# Side-chain replacements in a minibinder against a restriction enzyme domain

The target is the type I restriction enzyme R protein N-terminal domain-containing protein from Bacteroidota bacterium.

Target sequence: MKETLYDPVRRRVVVATPEEKVRQGFIHTLLKQGYPLSAIQVEYKVGRGRFDVAVLKQDGSLWLLAECKASSTAAAESQWLRTWAQLRRYAQALPPVHHWVVVWGSHVWCWKADTGQLLEALPPYPA

Starting binder sequence: MNKALQKQLDILLEEFLEDLRSKNYSKKQYKVIAGFYFTIGMMLIANAKEYAKKNGKEIPDEKMKKIKEEFMKKGKKKFKEALKKAGQ

Predicted structure:
Amino acid sequence: MKETLYDPVRRRVVVATPEEKVRQGFIHTLLKQGYPLSAIQVEYKVGRGRFDVAVLKQDGSLWLLAECKASSTAAAESQWLRTWAQLRRYAQALPPVHHWVVVWGSHVWCWKADTGQLLEALPPYPA
Amino acid sequence: MNKALQKQLDILLEEFLEDLRSKNYSKKQYKVIAGFYFTIGMMLIANAKEYAKKNGKEIPDEKMKKIKEEFMKKGKKKFKEALKKAGQ
Repeated sequence: MKETLYDPVRRRVVVATPEEKVRQGFIHTLLKQGYPLSAIQVEYKVGRGRFDVAVLKQDGSLWLLAECKASSTAAAESQWLRTWAQLRRYAQALPPVHHWVVVWGSHVWCWKADTGQLLEALPPYPA
Repeated sequence: MNKALQKQLDILLEEFLEDLRSKNYSKKQYKVIAGFYFTIGMMLIANAKEYAKKNGKEIPDEKMKKIKEEFMKKGKKKFKEALKKAGQ
């Protein structure tokens, strides 16, 4: 029997794969920082792509888009090359988003979409 | 310098350069691409540090700092060159 987790966004039990654990850990981080649960979407479709997590502002615009990857061995490095190709295709669609996020195991990397500047922490949810 | 990490950073840089050469990106698109490049590179560096530590071969902080600095310097130079050409 596989380990499972409760996903409060999808309101259902999901299999606790390594990547799902990372996604749920990131969702938990957002909630602890005061992000409203109702603002959080999973498997969010943007153009022809799909992001693991999205956060919407109250007006429906995109506050952040995140990809979640399990931290792993040397094989994860080839996964980053595939992730680069994937994210490059999303950038070509150029969705109007304030922040891009990559979650790697327990690490969270965030940068401003308009400048490419890496941030020291996740921004607060805008009031 | 970890040779495997440097090889991966070199591959990432080549992908970045090829993308910039082969596409007619707007200035806004260049900024998004640069953000992905720097973030993925920082992820590769962090993963290499964690992998080495997990295997009992922790990389000294001074060496990691140098790797990060060189990665950022190369990327910033190439990004500026690409933006200058795009803005001609």

All structures and binding changes described here are predicted by computer, not measured in the lab.

Mutant 1. If Y30→L + L44→I is made in the binder's second helix, binding is predicted to be better. Position 30 has no lasting contact with the target either way, and I44 rests against target W80 as L44 did. Elsewhere, binder Q8 gains a hydrogen bond to target W80, K31 gains one to the backbone of target D114, and I40 reaches target T83. The helix may be settling more snugly, though neither replacement can be credited alone. This mutant becomes the parent sequence, the base for further replacements.

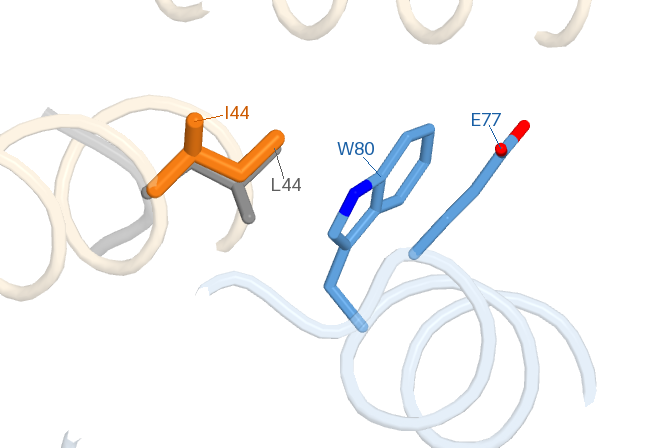
L44→I beside target E77 and W80, with the old side chain gray, the new one orange and target residues blue. Each close-up shows one of several predicted models, with close polar atoms joined by dashes; the text counts only contacts that most of the models share.

Mutant 2. F16→D + D19→T, when placed in the parent sequence, shifts predicted binding very unfavorably. In the first helix, F16 grazes target W84, while D19 lies against target R88 and forms a salt bridge with it. The mutant cannot be placed on the target reliably. Threonine lacks the charge for that bridge, and aspartate puts a charge where an oily ring was, so either could be responsible. The parent sequence is kept.

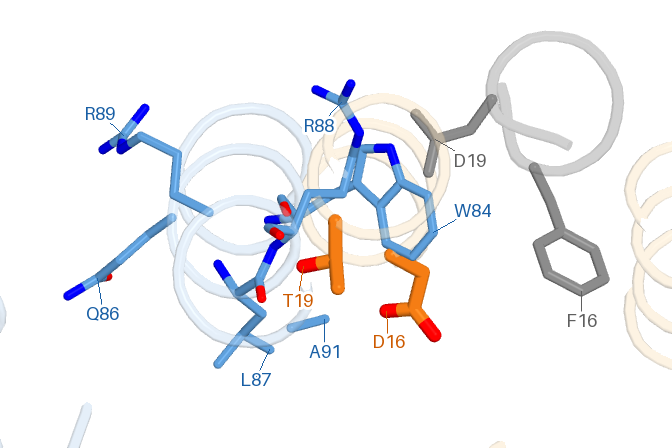
F16→D and D19→T near target W84 and R88, with the mutant laid onto the earlier design's pose.

Mutant 3. With K31→I + V32→A in place, predicted binding rises. Position 31 gives up its hydrogen bond to the backbone of target D114 but still leans on T115. V32 touches target A91, L94 and W100, whereas the smaller alanine meets only L94. Fewer contacts thus accompany a better result. Perhaps alanine eases crowding, or isoleucine sits better against the target loop. Both replacements pass into the parent sequence.

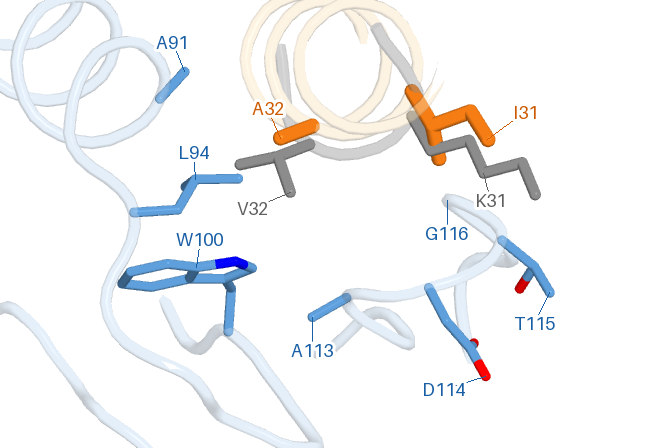
K31→I and V32→A with target A91, L94, W100, D114 and T115.

Mutant 4. The A32→H + A46→R mutant should bind the target far less tightly than the parent sequence. Histidine extends from target L94 to A91, W100 and A113 and hydrogen-bonds to W100. Arginine, further along the second helix, adds a hydrogen bond to target H107, which alanine only touches. These added contacts do not explain the loss, although two larger side chains may be hard to accommodate. Both alanines stay.

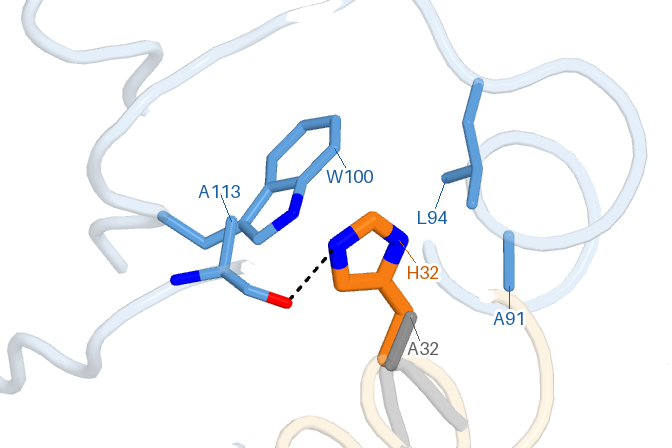
A32→H among target A91, L94, W100 and A113.

Mutant 5. If I31→L + N47→V is made, binding to the target is likely to be poorer. Leucine keeps the contact with target T115 and adds D114, while valine keeps target W104 and adds A75. Binder F36 reaches target W84, but binder A46 loses target H107. The contacts offer no clear cause for the decline, and the mutant is set aside.

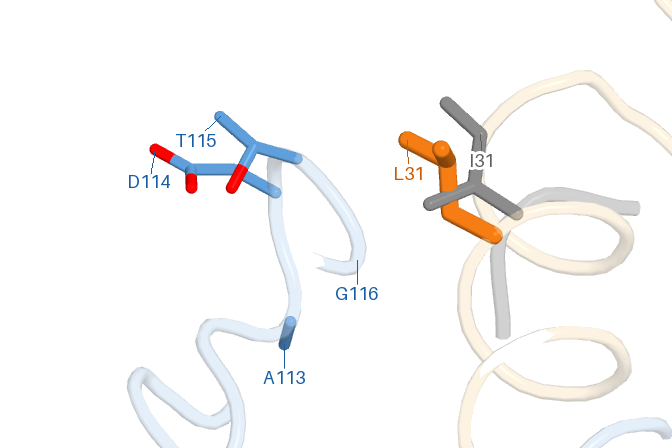
I31→L next to target D114 and T115.

Mutant 6. L12→E + F16→W, introduced into the parent sequence, moves predicted binding sharply downward. L12 nestles against target W80 and W84, whereas glutamate only brushes W80 and L81. Tryptophan at 16 meets target W84 more fully than phenylalanine does, yet binder Q8 and I11 lose their hold on target W80, and I33 leaves target R88. A charge probably suits these aromatic rings poorly, though the bulkier W16 may share the blame. Neither is kept.

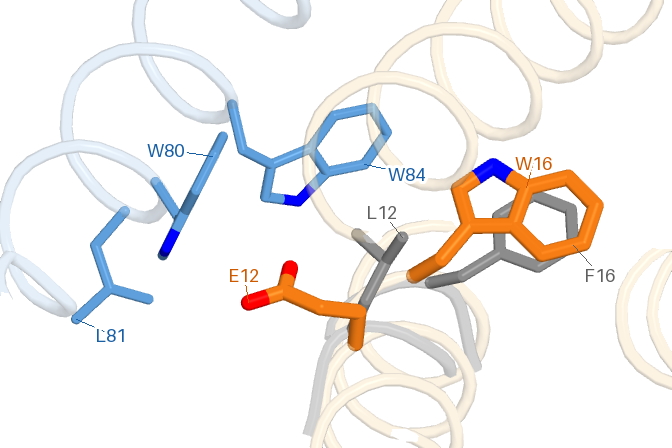
L12→E and F16→W facing target W80, L81 and W84.

Mutant 7. With N47→L in place, predicted binding stays about level. Asparagine and leucine both lie against target W104, toward the far end of the binder's second helix. They are similar in size but differ in polarity, which suggests that making this contact more hydrophobic offers little. The parent sequence retains N47.

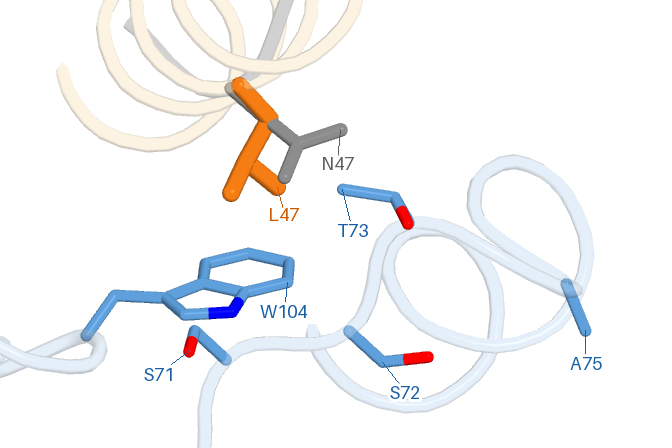
N47→L near target A75 and W104.

Mutant 8. The Q29→E + F36→Y mutant is expected to bind less tightly than the parent sequence. Q29 hydrogen-bonds to the backbone of target Q92. Glutamate, which has no amide hydrogen to donate, merely touches that residue. Tyrosine keeps the contacts of F36 with target L87, A91 and W111 but trades W100 for V102. The lost bond could be costly, as could a hydroxyl in this oily patch. The parent sequence stands.

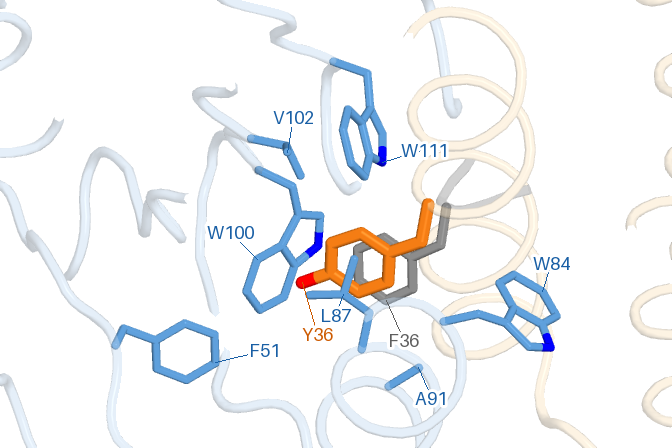
F36→Y surrounded by target L87, A91, W100, V102 and W111.

Mutant 9. If L12→F is made, binding to the target is likely to be comparable. Phenylalanine contacts target W80 and W84, just as leucine does. Around it, contacts are reshuffled: binder D19 and F36 gain target W84 while E15 and Y37 lose it, Q8 gains a hydrogen bond to target E77, and Y25 leaves target Q92. The site appears to accept a larger hydrophobic group without rewarding it, and L12 remains.

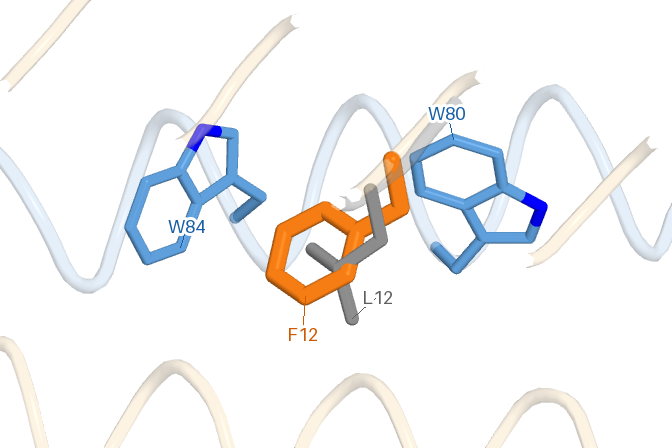
L12→F against target W80 and W84.

Mutant 10. I33→F + F36→M, when placed in the parent sequence, shifts predicted binding unfavorably. In the middle of the second helix, position 33 keeps target R88 and A91 but exchanges W84 for Q92. Methionine at 36 picks up target W84 and gives up W100, and binder A32 loses target L94. Both new side chains are hydrophobic, so the difficulty is probably one of shape at either or both positions. The pair is dropped.

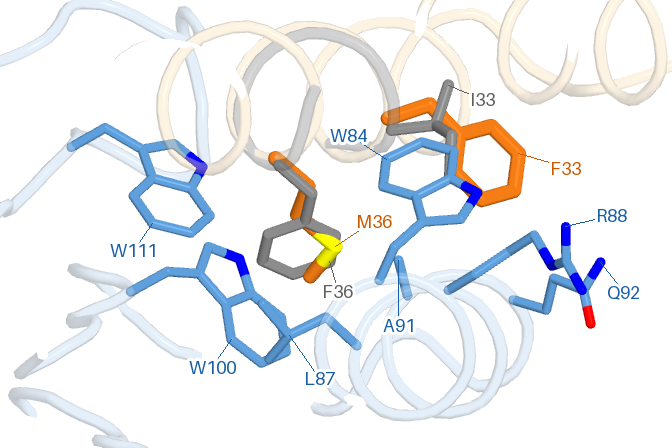
I33→F and F36→M with target W84, R88, A91, Q92 and W100.

Mutant 11. With I33→Q in place, predicted binding falls steeply. Isoleucine fits against target W84, R88 and A91, but with glutamine no dependable arrangement of the complex emerges. Because this is a lone replacement, the effect belongs to position 33. The likely reason is that a flexible, polar amide cannot stand in for a compact hydrophobic group in the middle of the interface. I33 is retained.

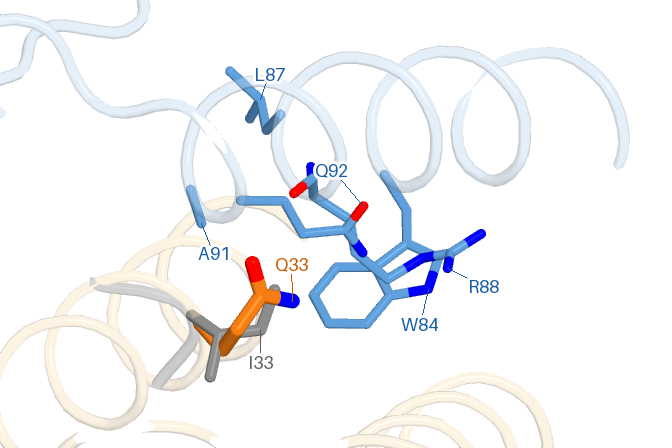
I33→Q near target W84, R88 and A91, with the mutant laid onto the earlier design's pose.

Mutant 12. The Q8→Y + F16→M mutant should bind much more weakly than the parent sequence. Q8 both touches and hydrogen-bonds to target W80, and F16 makes glancing contact with target W84. The mutant's position on the target is too uncertain for new contacts to be read. Tyrosine may be unable to reproduce the glutamine's bond, and the F16 ring may help support the binder's own fold. The parent sequence is unchanged.

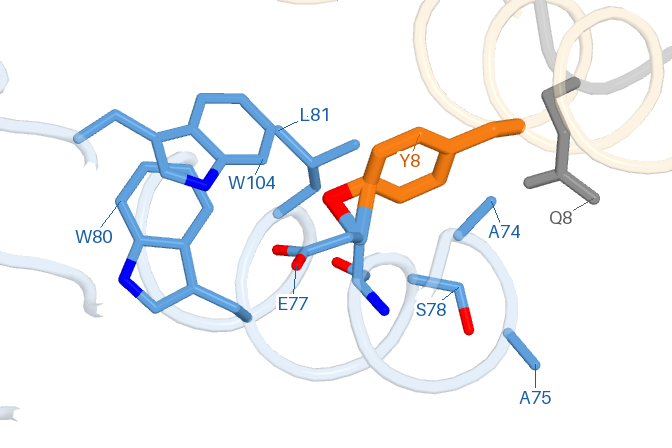
Q8→Y near target E77, W80 and L81.

Mutant 13. If I31→K + I44→L is made, restoring two starting residues, binding is predicted to be poorer. Lysine recovers its hydrogen bond to the backbone of target D114, and leucine still meets target W80. However, binder Q8 loses its hydrogen bond to W80, and binder I40 leaves target W84. The Q8 bond arrived with I44 in mutant 1, hinting that the branched isoleucine helps position it. Both isoleucines stay, although this pair cannot show which matters more.

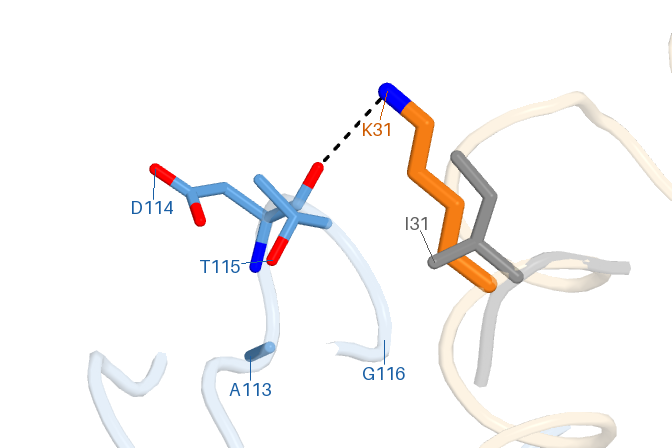
I31→K alongside target D114 and T115.

Mutant 14. L12→V + M42→V, put into the parent sequence, produces a large unfavorable shift in predicted binding. The shorter valine at 12 reaches target W80 but no longer W84, while position 42 keeps its contact with target W109. Binder E15 gains a salt bridge to target R88, but Q8 loses its bond to target W80 and A32 leaves target L94. Since leucine and phenylalanine both span the two tryptophans, valine may be too short, though M42→V could contribute. The mutant is discarded.

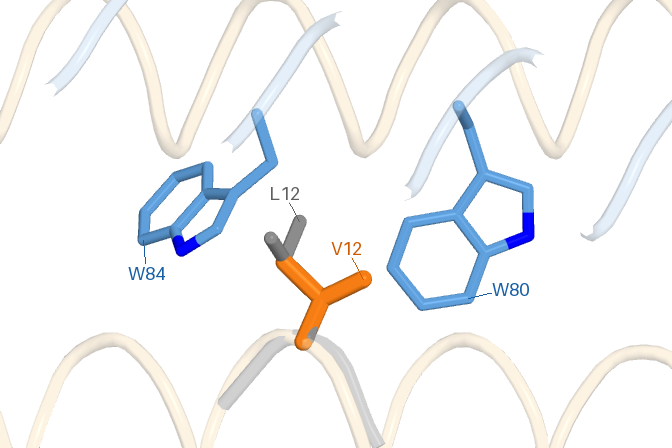
L12→V beside target W80 and W84.

Mutant 15. With Y51→D in place, predicted binding rises. Neither tyrosine nor aspartate, late in the second helix, holds a persistent contact with the target here. The gains appear several turns away, where binder I31 adds target A113 and D114 and binder A32 adds target W100. Exchanging a ring for a small charged group may alter how the helix sits, but no direct contact explains the benefit. D51 joins the parent sequence.

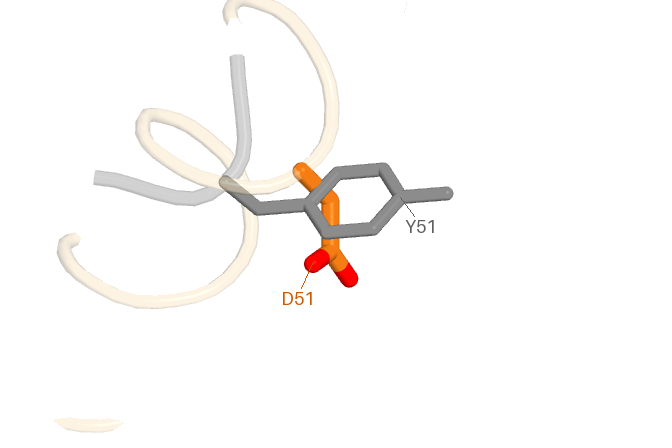
Y51→D, with no target residue close enough to be drawn.

Mutant 16. The N47→I + K78→L mutant should bind the target less tightly than the parent sequence. N47 now touches target A75 and W104, and isoleucine keeps only W104. Position 78, in the third helix, stays clear of the target with either residue. Binder F16 loses target W84, I31 loses target A113, and A32 loses target W100. These scattered losses suggest a shift in the binder's seating, and neither replacement is adopted.

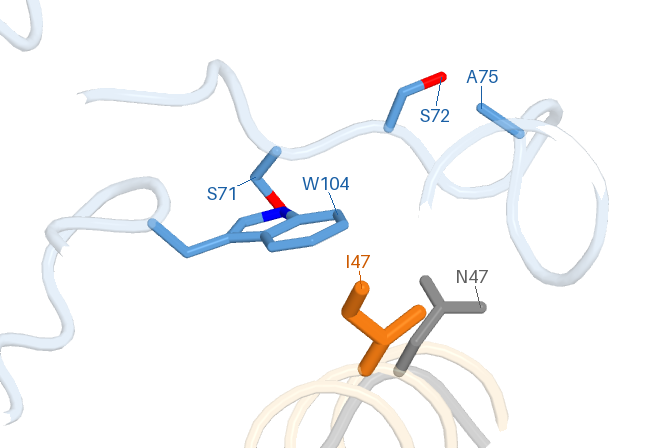
N47→I close to target A75 and W104.

Mutant 17. If Q8→R is made, binding to the target is likely to be far poorer. Glutamine hydrogen-bonds to target W80, whereas arginine only skims A75 and W80. Binder N47 gains a bond to the backbone of target S72, but E15 loses target L81 and I31 loses target A113 and D114. Glutamine's amide can accept a hydrogen bond from a tryptophan ring, which the longer, positively charged arginine cannot, and that may account for the drop. Q8 stays.

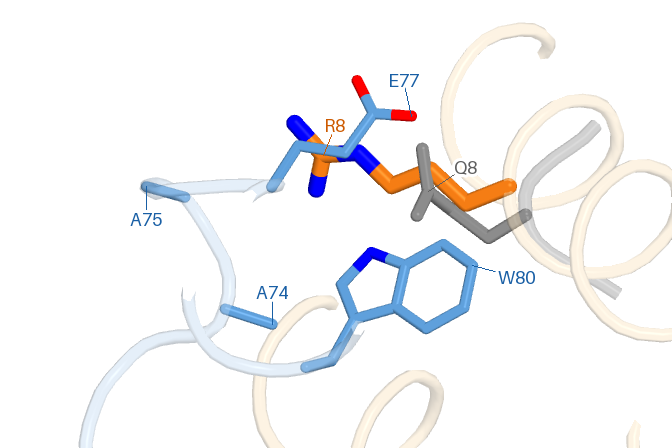
Q8→R near target A75, E77 and W80.

Mutant 18. I11→W + A32→V, when placed in the parent sequence, shifts predicted binding strongly for the worse. Tryptophan keeps the first helix's contact with target W80 and adds L81, which binder E15 loses. Valine keeps target W100 but trades L94 for A91, and binder I31 leaves target A113. As in mutant 4, enlarging position 32 accompanies a large loss, but again a second bulky replacement clouds the cause. The parent sequence is retained.

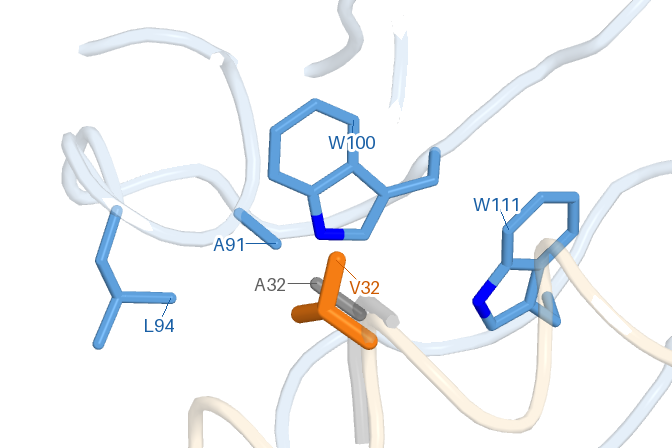
A32→V with target A91, L94 and W100.

Mutant 19. With N47→I in place, predicted binding stays roughly level. Isoleucine keeps target W104 and swaps A75 for A76. Elsewhere, gains by binder F36 and M43 come with losses at F16, Q29 and I31. Like N47→L, this suggests a tolerant position. It also points to K78→L, alone or in combination, as the source of the decline in mutant 16, despite its lack of target contact. N47 is kept.

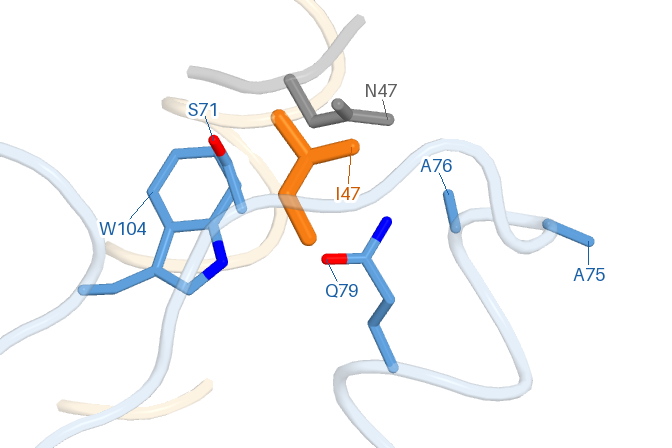
N47→I beside target A75, A76 and W104.

The best design overall is mutant 15, which carries Y30→L + K31→I + V32→A + L44→I + Y51→D. It is predicted to bind far better than the starting binder, and its interface is modelled with confidence.

Final binder sequence: MNKALQKQLDILLEEFLEDLRSKNYSKKQLIAIAGFYFTIGMMIIANAKEDAKKNGKEIPDEKMKKIKEEFMKKGKKKFKEALKKAGQ

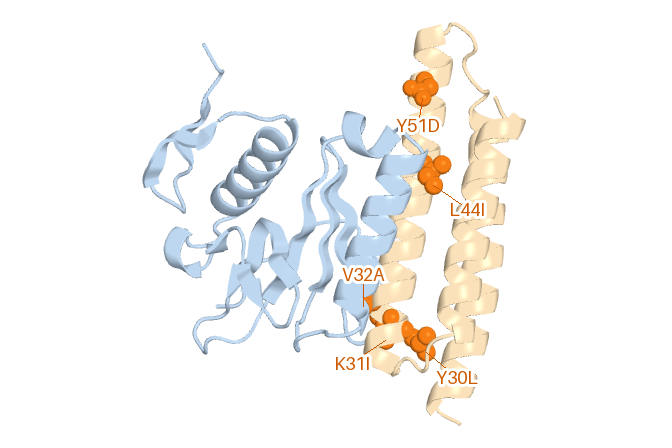
The whole final complex, with the target pale blue, the binder pale orange and the side chains that differ from the start as orange spheres.

The predictions favor a binder that covers the target's tryptophan-rich surface with well-fitted hydrophobic side chains from two helices, edged by a few polar contacts. In the binder's first helix, they favor glutamine at 8 to hydrogen-bond with target W80, and leucine or phenylalanine at 12 to span target W80 and W84. Binder F16 near target W84 and the salt bridge from binder D19 to target R88 seem worth preserving, although both were changed only in paired replacements.

In the second helix, the clearest preference is for a hydrophobic residue at 33, with isoleucine meeting target W84, R88 and A91. Paired replacements also support Q29 against the backbone of target A91 and Q92, I31 on the target loop from A113 to T115, a small alanine at 32 beside target L94 and W100, F36 among target L87, W100 and W111, and I44 on target W80. Binder T39, I40 and M43 fill out this face but were never varied. Position 47 accepts asparagine, leucine or isoleucine about equally, and position 51 favors aspartate over tyrosine even without touching the target.

The predictions argue most directly against arginine at 8 and glutamine at 33. With less certainty, they discourage charged or short side chains at 12, added bulk at 32 and leucine at 78. Extra contacts alone are a poor guide, since several mutants gain them while losing predicted binding.